Substitutions in a minibinder against a Nudix hydrolase domain-containing protein

The target is a Nudix hydrolase domain-containing protein, or possibly one domain of it.

Target sequence: MVRALGRAGDRSSDFDLNPEVKLPPGRKLRPAGVLLGIDVTGTAPRVLLTKRSSALKHHPGQIAFPGGKQDEGDADVIDAALREAEEEVALPRDAVRVLGTMPAHETVTSFLVTPVVALIETPFTIRPEPGEVEEAFAVPLDHLLEPAHYSVQSRRWRGSQRHYFTVPYGPYYIWGATARMLRAFAERMRA

Starting minibinder sequence: GSKKYFKELMGEPDIEFLLFHIAQKMQKGMSREEKQKLIEEFAKEEGLSKSQENFLKEVLELYQ

Folding the sequences together gives this model.
């Protein structure tokens, strides 16, 4: 795992499966950090994910890594990812061992998201942040490393069709930026 | 803080599809005024707060 993280690699984006979309070069992207946290305290490793709260009636929240925008008090995107994970799910910083980062992912919302790969080595009590996180859960790492679990789906919205990756697990529909970053991690671990 | 922007990044599929639609239509010459009007109409239809609407307008400014 650590050796795979040391290799150079290409950025990903929410536009990867839609190459006809070209935004102006040099546009400003806002840095963010997300935690690809691998819980190794059980019998097999599992990746920690959240179901975000939704502000819109009748809309389920997206499945996402813990994380958020780097703000003024953060030393870097790694610090941002750890701070947000502690706020969102009560993950103590001292339970986490950072192994490295992955190449960044550009979102449709103009964030440049750095996935921070880390081990969760100490058991902790998950406490979803009220109003921000509806649920926190864990997915077997083996499930997320299997290429056959990823598929491309699409949705048409007001005449525009967007293609995106999905990697479903039980009742959880993992898609979009999260699925793309998980797929990039899976590819890196297999190379 | 930054929580509000990140919540909107991670939580609302229709907001992402709106922004993707705008990005795609820019290839066909959608004007800045047309983009702003579409965001305002979407915000009204969906009952977005002013800060949610402002977030979308901020993203639009970064698309330039």
């Amino acid at each position: 795992m650590v050796r795979a993280l040391g290799r150079a690699g290409d950025r990903s984006s929410d536009f990867d499966l839609n190459p006809e979309v070209k935004l102006p070069p040099g546009r400003k992207l806002r840095p963010a950090g997300v935690l690809l946290g691998i819980d190794v305290t059980g019998t097999a490793p599992r990746v920690l994910l959240t179901k975000r709260s939704s502000a819109l009636k009748h809309h389920p929240g997206q499945i996402a890594f813990p994380g958020g925008k780097q703000d003024e008090g953060d030393a870097d995107v790694i610090d941002a990812a750890l701070r947000e994970a502690e706020e969102e799910v009560a993950l103590p910083r001292d339970a986490v061992r950072v192994l490295g980062t992955m190449p960044a992912h550009e979102t449709v919302t103009s964030f440049l998201v750095t996935p921070v790969v880390a081990l969760i080595e100490t058991p902790f009590t998950i406490r979803p942040e009220p109003g921000e996180v509806e649920e926190a859960f864990a997915v077997p790492l083996d499930h997320l490393l299997e290429p056959a679990h990823y598929s491309v789906q699409s949705r048409r919205w007001r005449g525009s069709q967007r293609h995106y990756f999905t990697v479903p697990y039980g009742p959880y529909y993992i898609w979009g930026a999260t699925a793309r970053m998980l797929r990039a991690f899976a590819e890196r671990m297999r190379a | 803080g930054s929580k509000k922007y990140f919540k909107e990044l991670m939580g609302e599929p229709d907001i992402e599809f709106l922004l993707f639609h705008i990005a795609q239509k820019m290839q066909k010459g959608m004007s800045r005024e047309e983009k702003q009007k579409l965001i305002e109409e979407f915000a009204k239809e969906e009952g977005l707060s002013k800060s949610q609407e402002n977030f979308l307008k901020e993203v639009l400014e970064l698309y330039q």

All structures and binding outcomes described here come from computation, and none has been measured.

The first design has valine in place of Gly11, in the binder's N-terminal loop. Predicted affinity rises. Glycine only grazes target Gln62, whereas valine forms a backbone hydrogen bond to it and rests against target Thr109. A branched side chain may both fill space and steady the loop, where binder Lys7 and Glu8 gain salt bridges as Lys3 loses one. This design becomes the parent, the best so far and the basis for further substitutions.

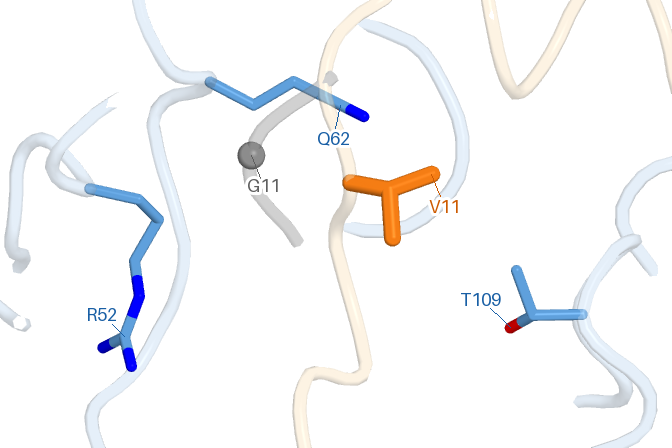
Valine (orange) in place of binder Gly11 (gray), with target Arg52, Gln62 and Thr109 (blue). Here and below, any dashes link polar atoms that lie close in one sampled model; the text follows the consensus of the predictions, so the two can differ.

With methionine in place of Pro13, at the start of helix 1, the design scores far below the parent. Proline sits against target Gln62 and Trp175. Methionine keeps Trp175 but trades Gln62 for Tyr164, the binder shifts, and the new salt bridges of its Lys7 and Glu8 disappear. The compact, rigid proline ring probably sets the junction between loop and helix, and it is retained.

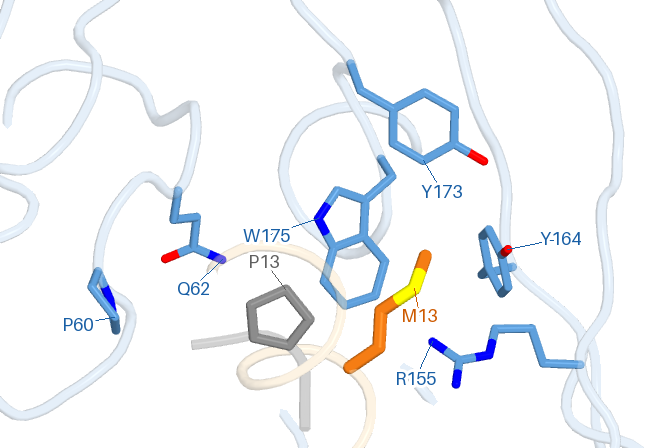
Methionine in place of binder Pro13, near target Gln62, Tyr164 and Trp175.

Proline in place of Glu12 in the loop, with glutamine in place of Leu62 in helix 3, leaves predicted binding about the same. Proline still touches target Leu56 but gives up hydrogen bonds to Ser54 and the Ala55 backbone. Glutamine stays against target Lys28 and Ser110 and hydrogen-bonds to the Lys28 backbone, while losing Arg30. Gains and losses may offset each other, and neither substitution is kept.

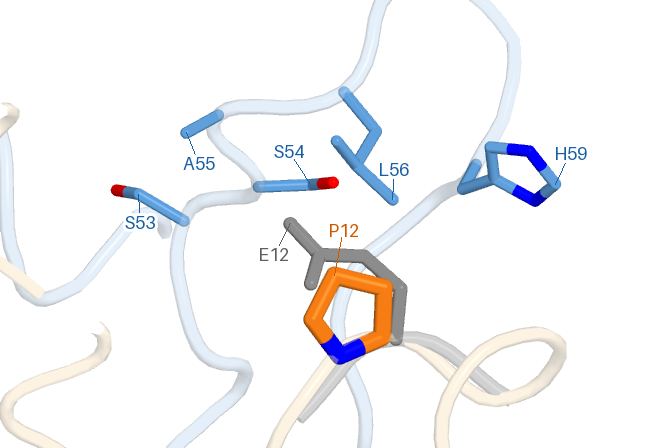
Proline in place of binder Glu12, beside target Ser54, Ala55, Leu56 and His59.

The next design has histidine in place of Tyr5 in the loop and methionine in place of Glu46 in helix 2. The modelled interaction gets stronger. Tyrosine has no stable partner, and histidine only brushes target Glu132. At binder position 46, a hydrogen bond to target His59 gives way to packing, for which a flexible, nonpolar methionine suits the histidine ring. That is a plausible source of the gain, but the two effects are not separated. Both substitutions pass into the parent.

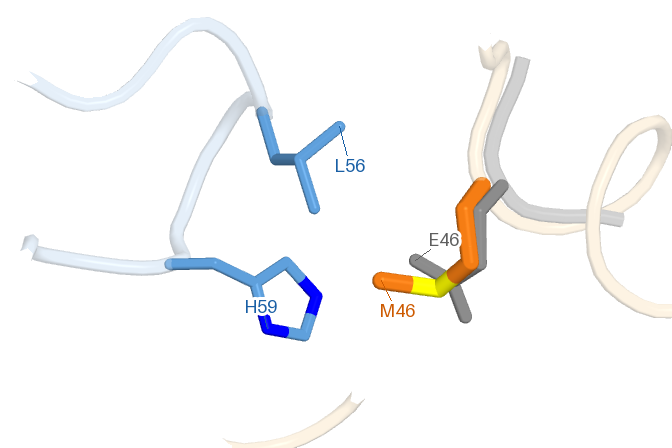
Methionine in place of binder Glu46, with target Leu56 and His59.

Serine in place of Glu8, in the loop, scores about level with the parent. Glutamate forms a salt bridge with target Lys69 and lies against Phe111, while serine makes no lasting contact. Those interactions therefore seem to add little on balance. The parent keeps Glu8.

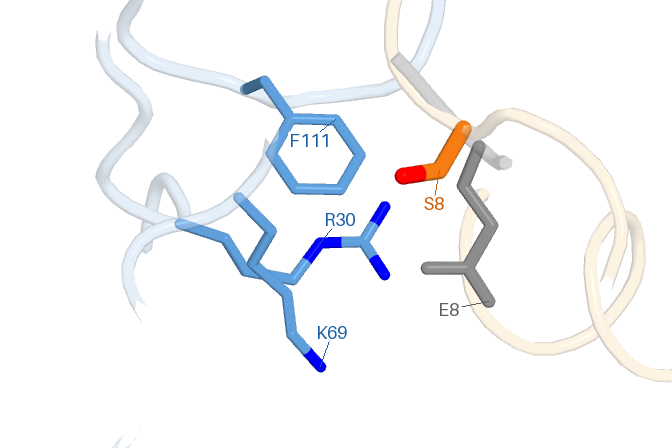
Serine in place of binder Glu8, with target Arg30, Lys69 and Phe111.

Threonine in place of Lys3 and isoleucine in place of Leu9, both in the loop, are combined with glutamate in place of Asp14 in helix 1. Predicted binding is stronger. Binder position 3 has no steady partner before or after. Isoleucine occupies the same largely nonpolar patch as leucine, made of target Ala32, Gly68, Phe111 and Val113, and adds a backbone hydrogen bond to Thr109. Glutamate preserves the contact with target His59 and the salt bridge to Arg155, and its extra length apparently allows a hydrogen bond to Trp157. Either new bond could contribute, and all three substitutions are carried forward.

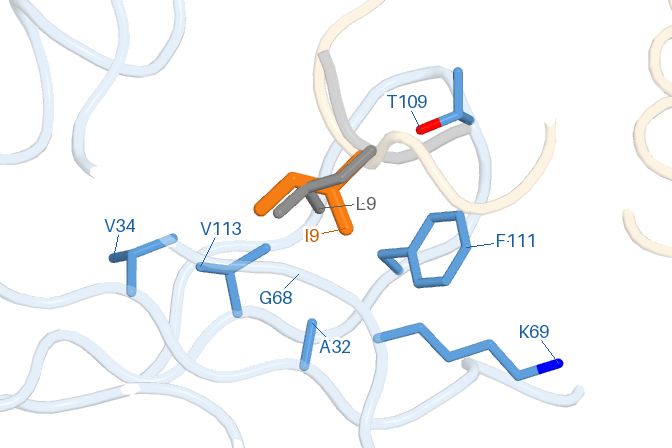
Isoleucine in place of binder Leu9, among target Ala32, Gly68, Thr109, Phe111 and Val113.

With serine in place of Glu16 in helix 1 and methionine in place of Leu38 in helix 2, predicted affinity is essentially unchanged. Glutamate pairs with target Arg162, hydrogen-bonds to Gln62 and touches Val108, but also lies near the target's negatively charged Asp14. Serine makes just a hydrogen bond to Arg162, so relief of repulsion may compensate for the lost contacts. Methionine loses leucine's marginal contact with target Arg158. The parent stands.

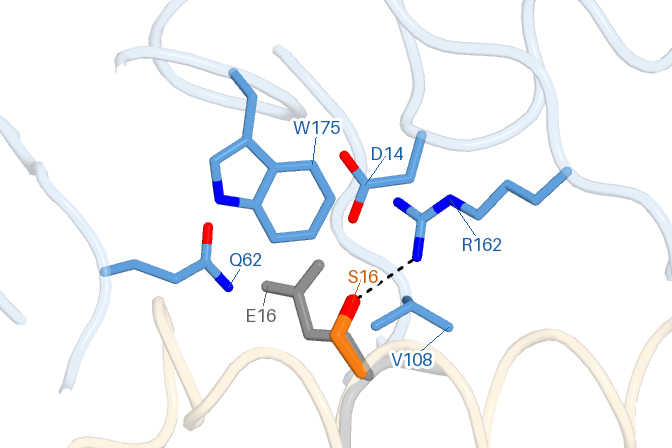
Serine in place of binder Glu16, with target Asp14, Gln62, Val108 and Arg162.

Another design carries leucine in place of Glu8 in the loop and serine in place of Val59 in helix 3. Predicted affinity falls sharply. Leucine lies against target Arg52, the salt-bridge partner of glutamate in this parent. Valine rests on target Thr109, which the smaller, polar serine hardly reaches, and binder Met26 and Tyr63 both lose target Leu23. Since serine is tolerated at position 8, loosened packing around helix 3 is a likely cause, though leucine may carry its own penalty. Both substitutions are dropped.

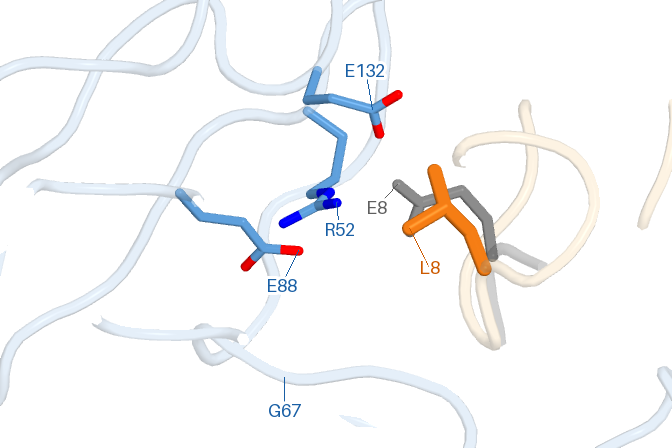
Leucine in place of binder Glu8, near target Arg52, Glu88 and Glu132.

Tyrosine in place of Gln24, in helix 1, makes no appreciable difference to predicted binding. Glutamine hydrogen-bonds to target Glu20 and Ser160 and touches Val21. The tyrosine ring lies against all three without those bonds, suggesting that packing can stand in for polar contacts here. The substitution is not adopted.

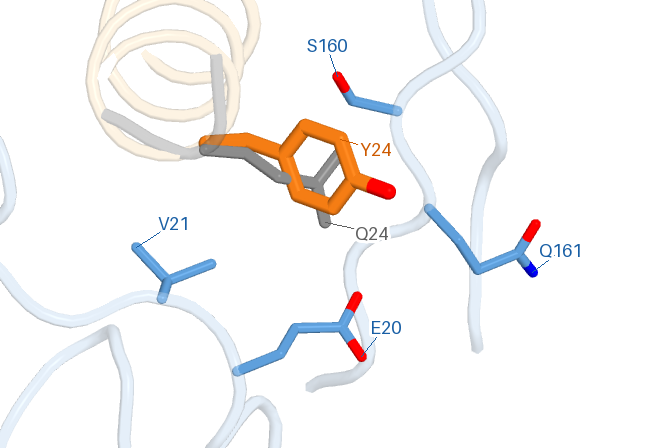
Tyrosine in place of binder Gln24, with target Glu20, Val21 and Ser160.

Tyrosine in place of Glu8 in the loop is paired with valine in place of Phe42 in helix 2. The modelled interaction gets much weaker. Tyrosine loses the salt bridge to target Arg52 and makes only a backbone hydrogen bond to Thr109. Phenylalanine meets target Trp157, which valine seems too short to reach. The binder shifts, its Met10 leaving target Ala64 and its Val11 leaving target Thr109. Lost aromatic packing, added bulk in the loop, or both could be responsible, and the parent is retained.

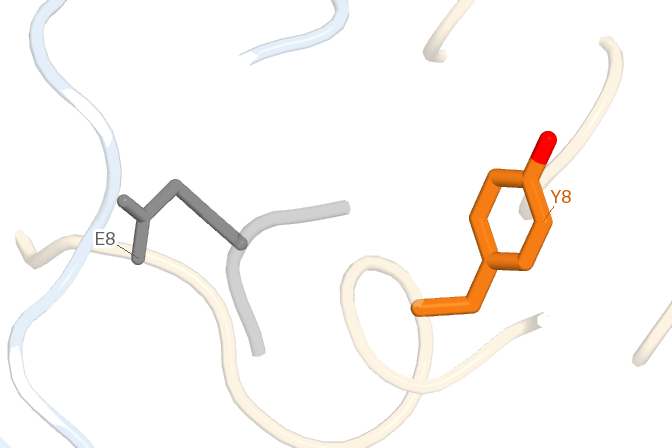
Tyrosine in place of binder Glu8, with the old binder superimposed on the new pose.

A design with glutamine in place of Met46 in helix 2 and serine in place of Tyr63 in helix 3 scores far below the parent. Glutamine only skims target Leu56 and His59, where methionine packs against the histidine. Serine hydrogen-bonds to target Ser110 but lacks tyrosine's packing against Leu23 and Val108 and its bond to the Val108 backbone. Both substitutions remove nonpolar contact, which probably explains the decline, although their shares are unknown. Neither is kept.

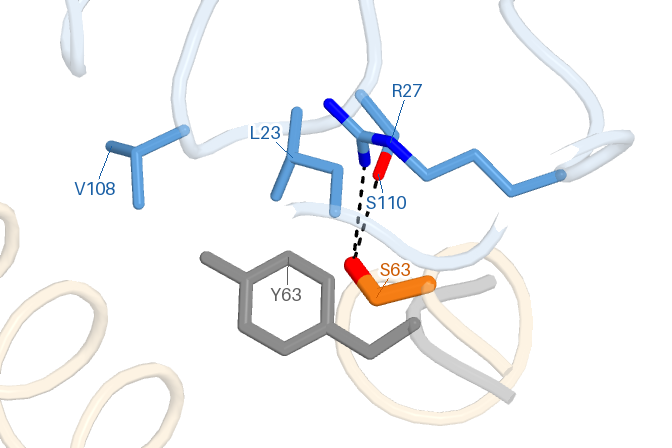
Serine in place of binder Tyr63, with target Leu23, Val108 and Ser110.

With asparagine in place of Leu19 and leucine in place of His21, both in helix 1, predicted binding is far weaker. In the parent, Leu19 touches target Val108, and His21 fits against target Trp157, Arg158 and Ser160, hydrogen-bonding to the serine. The variant cannot be placed reliably on the target, so its contacts are unknown. Putting an amide at a nonpolar contact or removing a hydrogen-bonding ring could each be costly. The parent is unchanged.

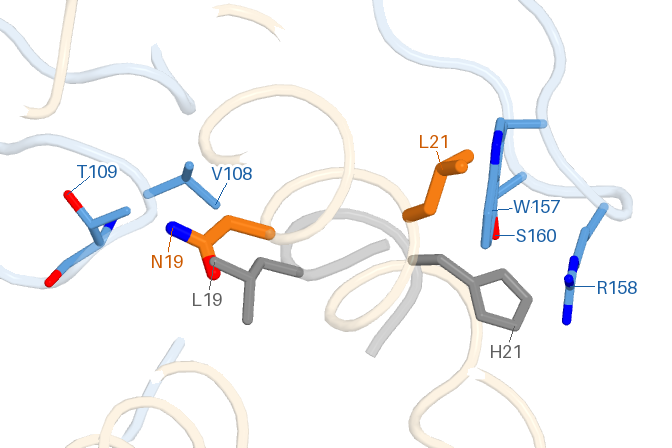
Asparagine and leucine in place of binder Leu19 and His21, overlaid on the parent's pose near target Val108, Trp157 and Ser160.

The next design has threonine in place of Glu12 just before helix 1, methionine in place of Glu16 within it, and arginine in place of Leu48 in the loop after helix 2. Predicted affinity falls steeply. Threonine touches target His59 but lacks the hydrogen bonds to Ser54 and Ala55. Methionine lies on target Trp175 instead of bonding to Gln62 and Arg162, and arginine loses leucine's contact with target Leu56. The binder also shifts. Other replacements at positions 12 and 16 are tolerated in earlier designs, so the cause may be these particular side chains, the loss of Leu48, or the accumulated losses. None is carried forward.

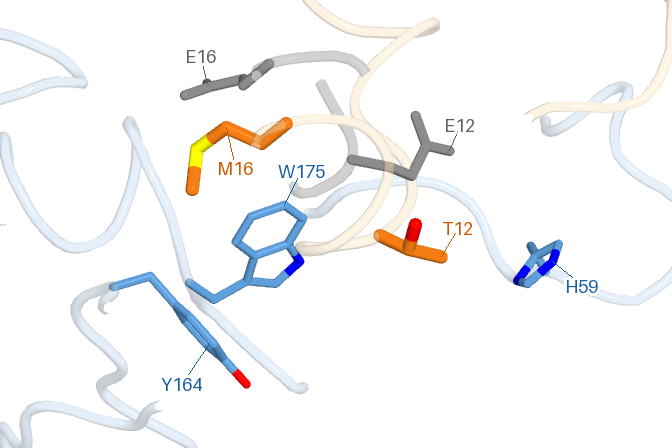
Threonine and methionine in place of binder Glu12 and Glu16, near target His59, Tyr164 and Trp175, with the old binder superimposed on the new pose.

Glutamate in place of Gln24 in helix 1, with tryptophan in place of Tyr63 in helix 3, scores above the parent. Glutamate holds on to target Val21 and Ser160 but loses the hydrogen bond to Glu20. Tryptophan no longer packs against target Val108, yet keeps the bond to its backbone and the contact with Leu23, and adds a hydrogen bond to Ser110. A large ring with polar contacts may suit this site, but contacts in the binder's N-terminal loop also rearrange, and neither substitution is tested alone. Both enter the parent.

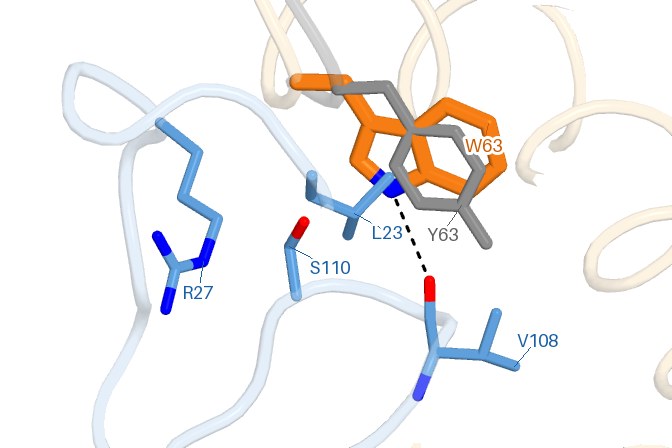
Tryptophan in place of binder Tyr63, with target Leu23, Val108 and Ser110.

With leucine in place of Ile15 in helix 1 and aspartate in place of Leu38 in helix 2, the modelled interaction gets weaker. Isoleucine rests on target Leu56, whereas leucine finds no stable contact, and binder Phe6 also leaves target Ala55 and Leu56. Aspartate loses a faint contact with target Arg158 and forms no salt bridge. Side-chain branching at position 15 may matter, or a charge at position 38 may be less acceptable than methionine. Both are discarded.

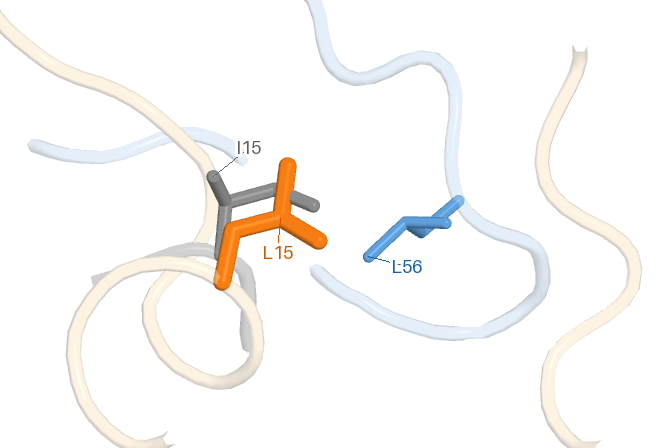
Leucine in place of binder Ile15, beside target Leu56.

The best design overall differs from the start by Thr3, His5, Ile9, Val11, Glu14, Glu24, Met46 and Trp63. It scores far above the starting design, and its interface is predicted with confidence.

Final sequence: GSTKHFKEIMVEPEIEFLLFHIAEKMQKGMSREEKQKLIEEFAKEMGLSKSQENFLKEVLELWQ

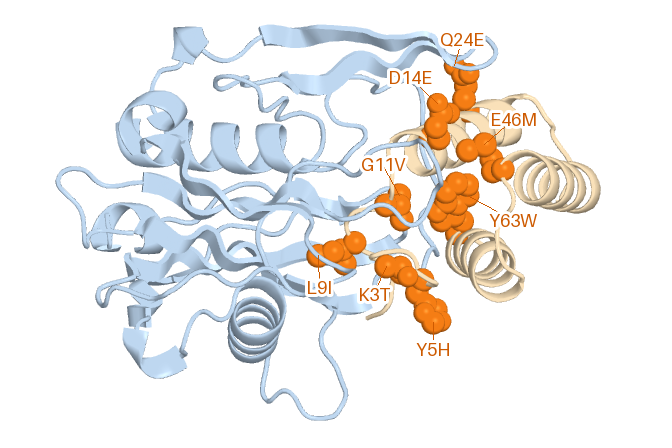
The final complex, with the target pale blue, the binder pale orange and side chains that differ from the start as orange spheres.

The predictions favor a binder whose N-terminal loop lays branched nonpolar residues on the target, with Val11 against target Thr109 and Ile9 against target Gly68 and Phe111, followed by Pro13 against target Gln62 and Trp175. Val11 and Pro13 have the clearest support, as each is tested alone. Along helix 1, the favored design places Glu14 by target His59, Ile15 on target Leu56, Leu19 on target Val108 and a hydrogen-bonding His21 at target Ser160. Binder Phe17 and Phe20 lie against target Trp157 and Phe15, respectively, among other residues, but are never varied.

On the evidence of combined substitutions, the predictions also favor an aromatic residue at binder position 42 for target Trp157, methionine at 46 for target His59, valine at 59 for target Thr109, and a large hydrogen-bonding aromatic at 63 for target Leu23 and Val108. Binder positions 8, 12, 16, 24 and 62 each tolerate at least one replacement, so a modelled salt bridge or hydrogen bond is not necessarily essential. The changes to avoid, by these predictions, are giving up Pro13 and putting small or polar side chains at the nonpolar contacts made by binder positions 19, 42, 46, 48, 59 and 63.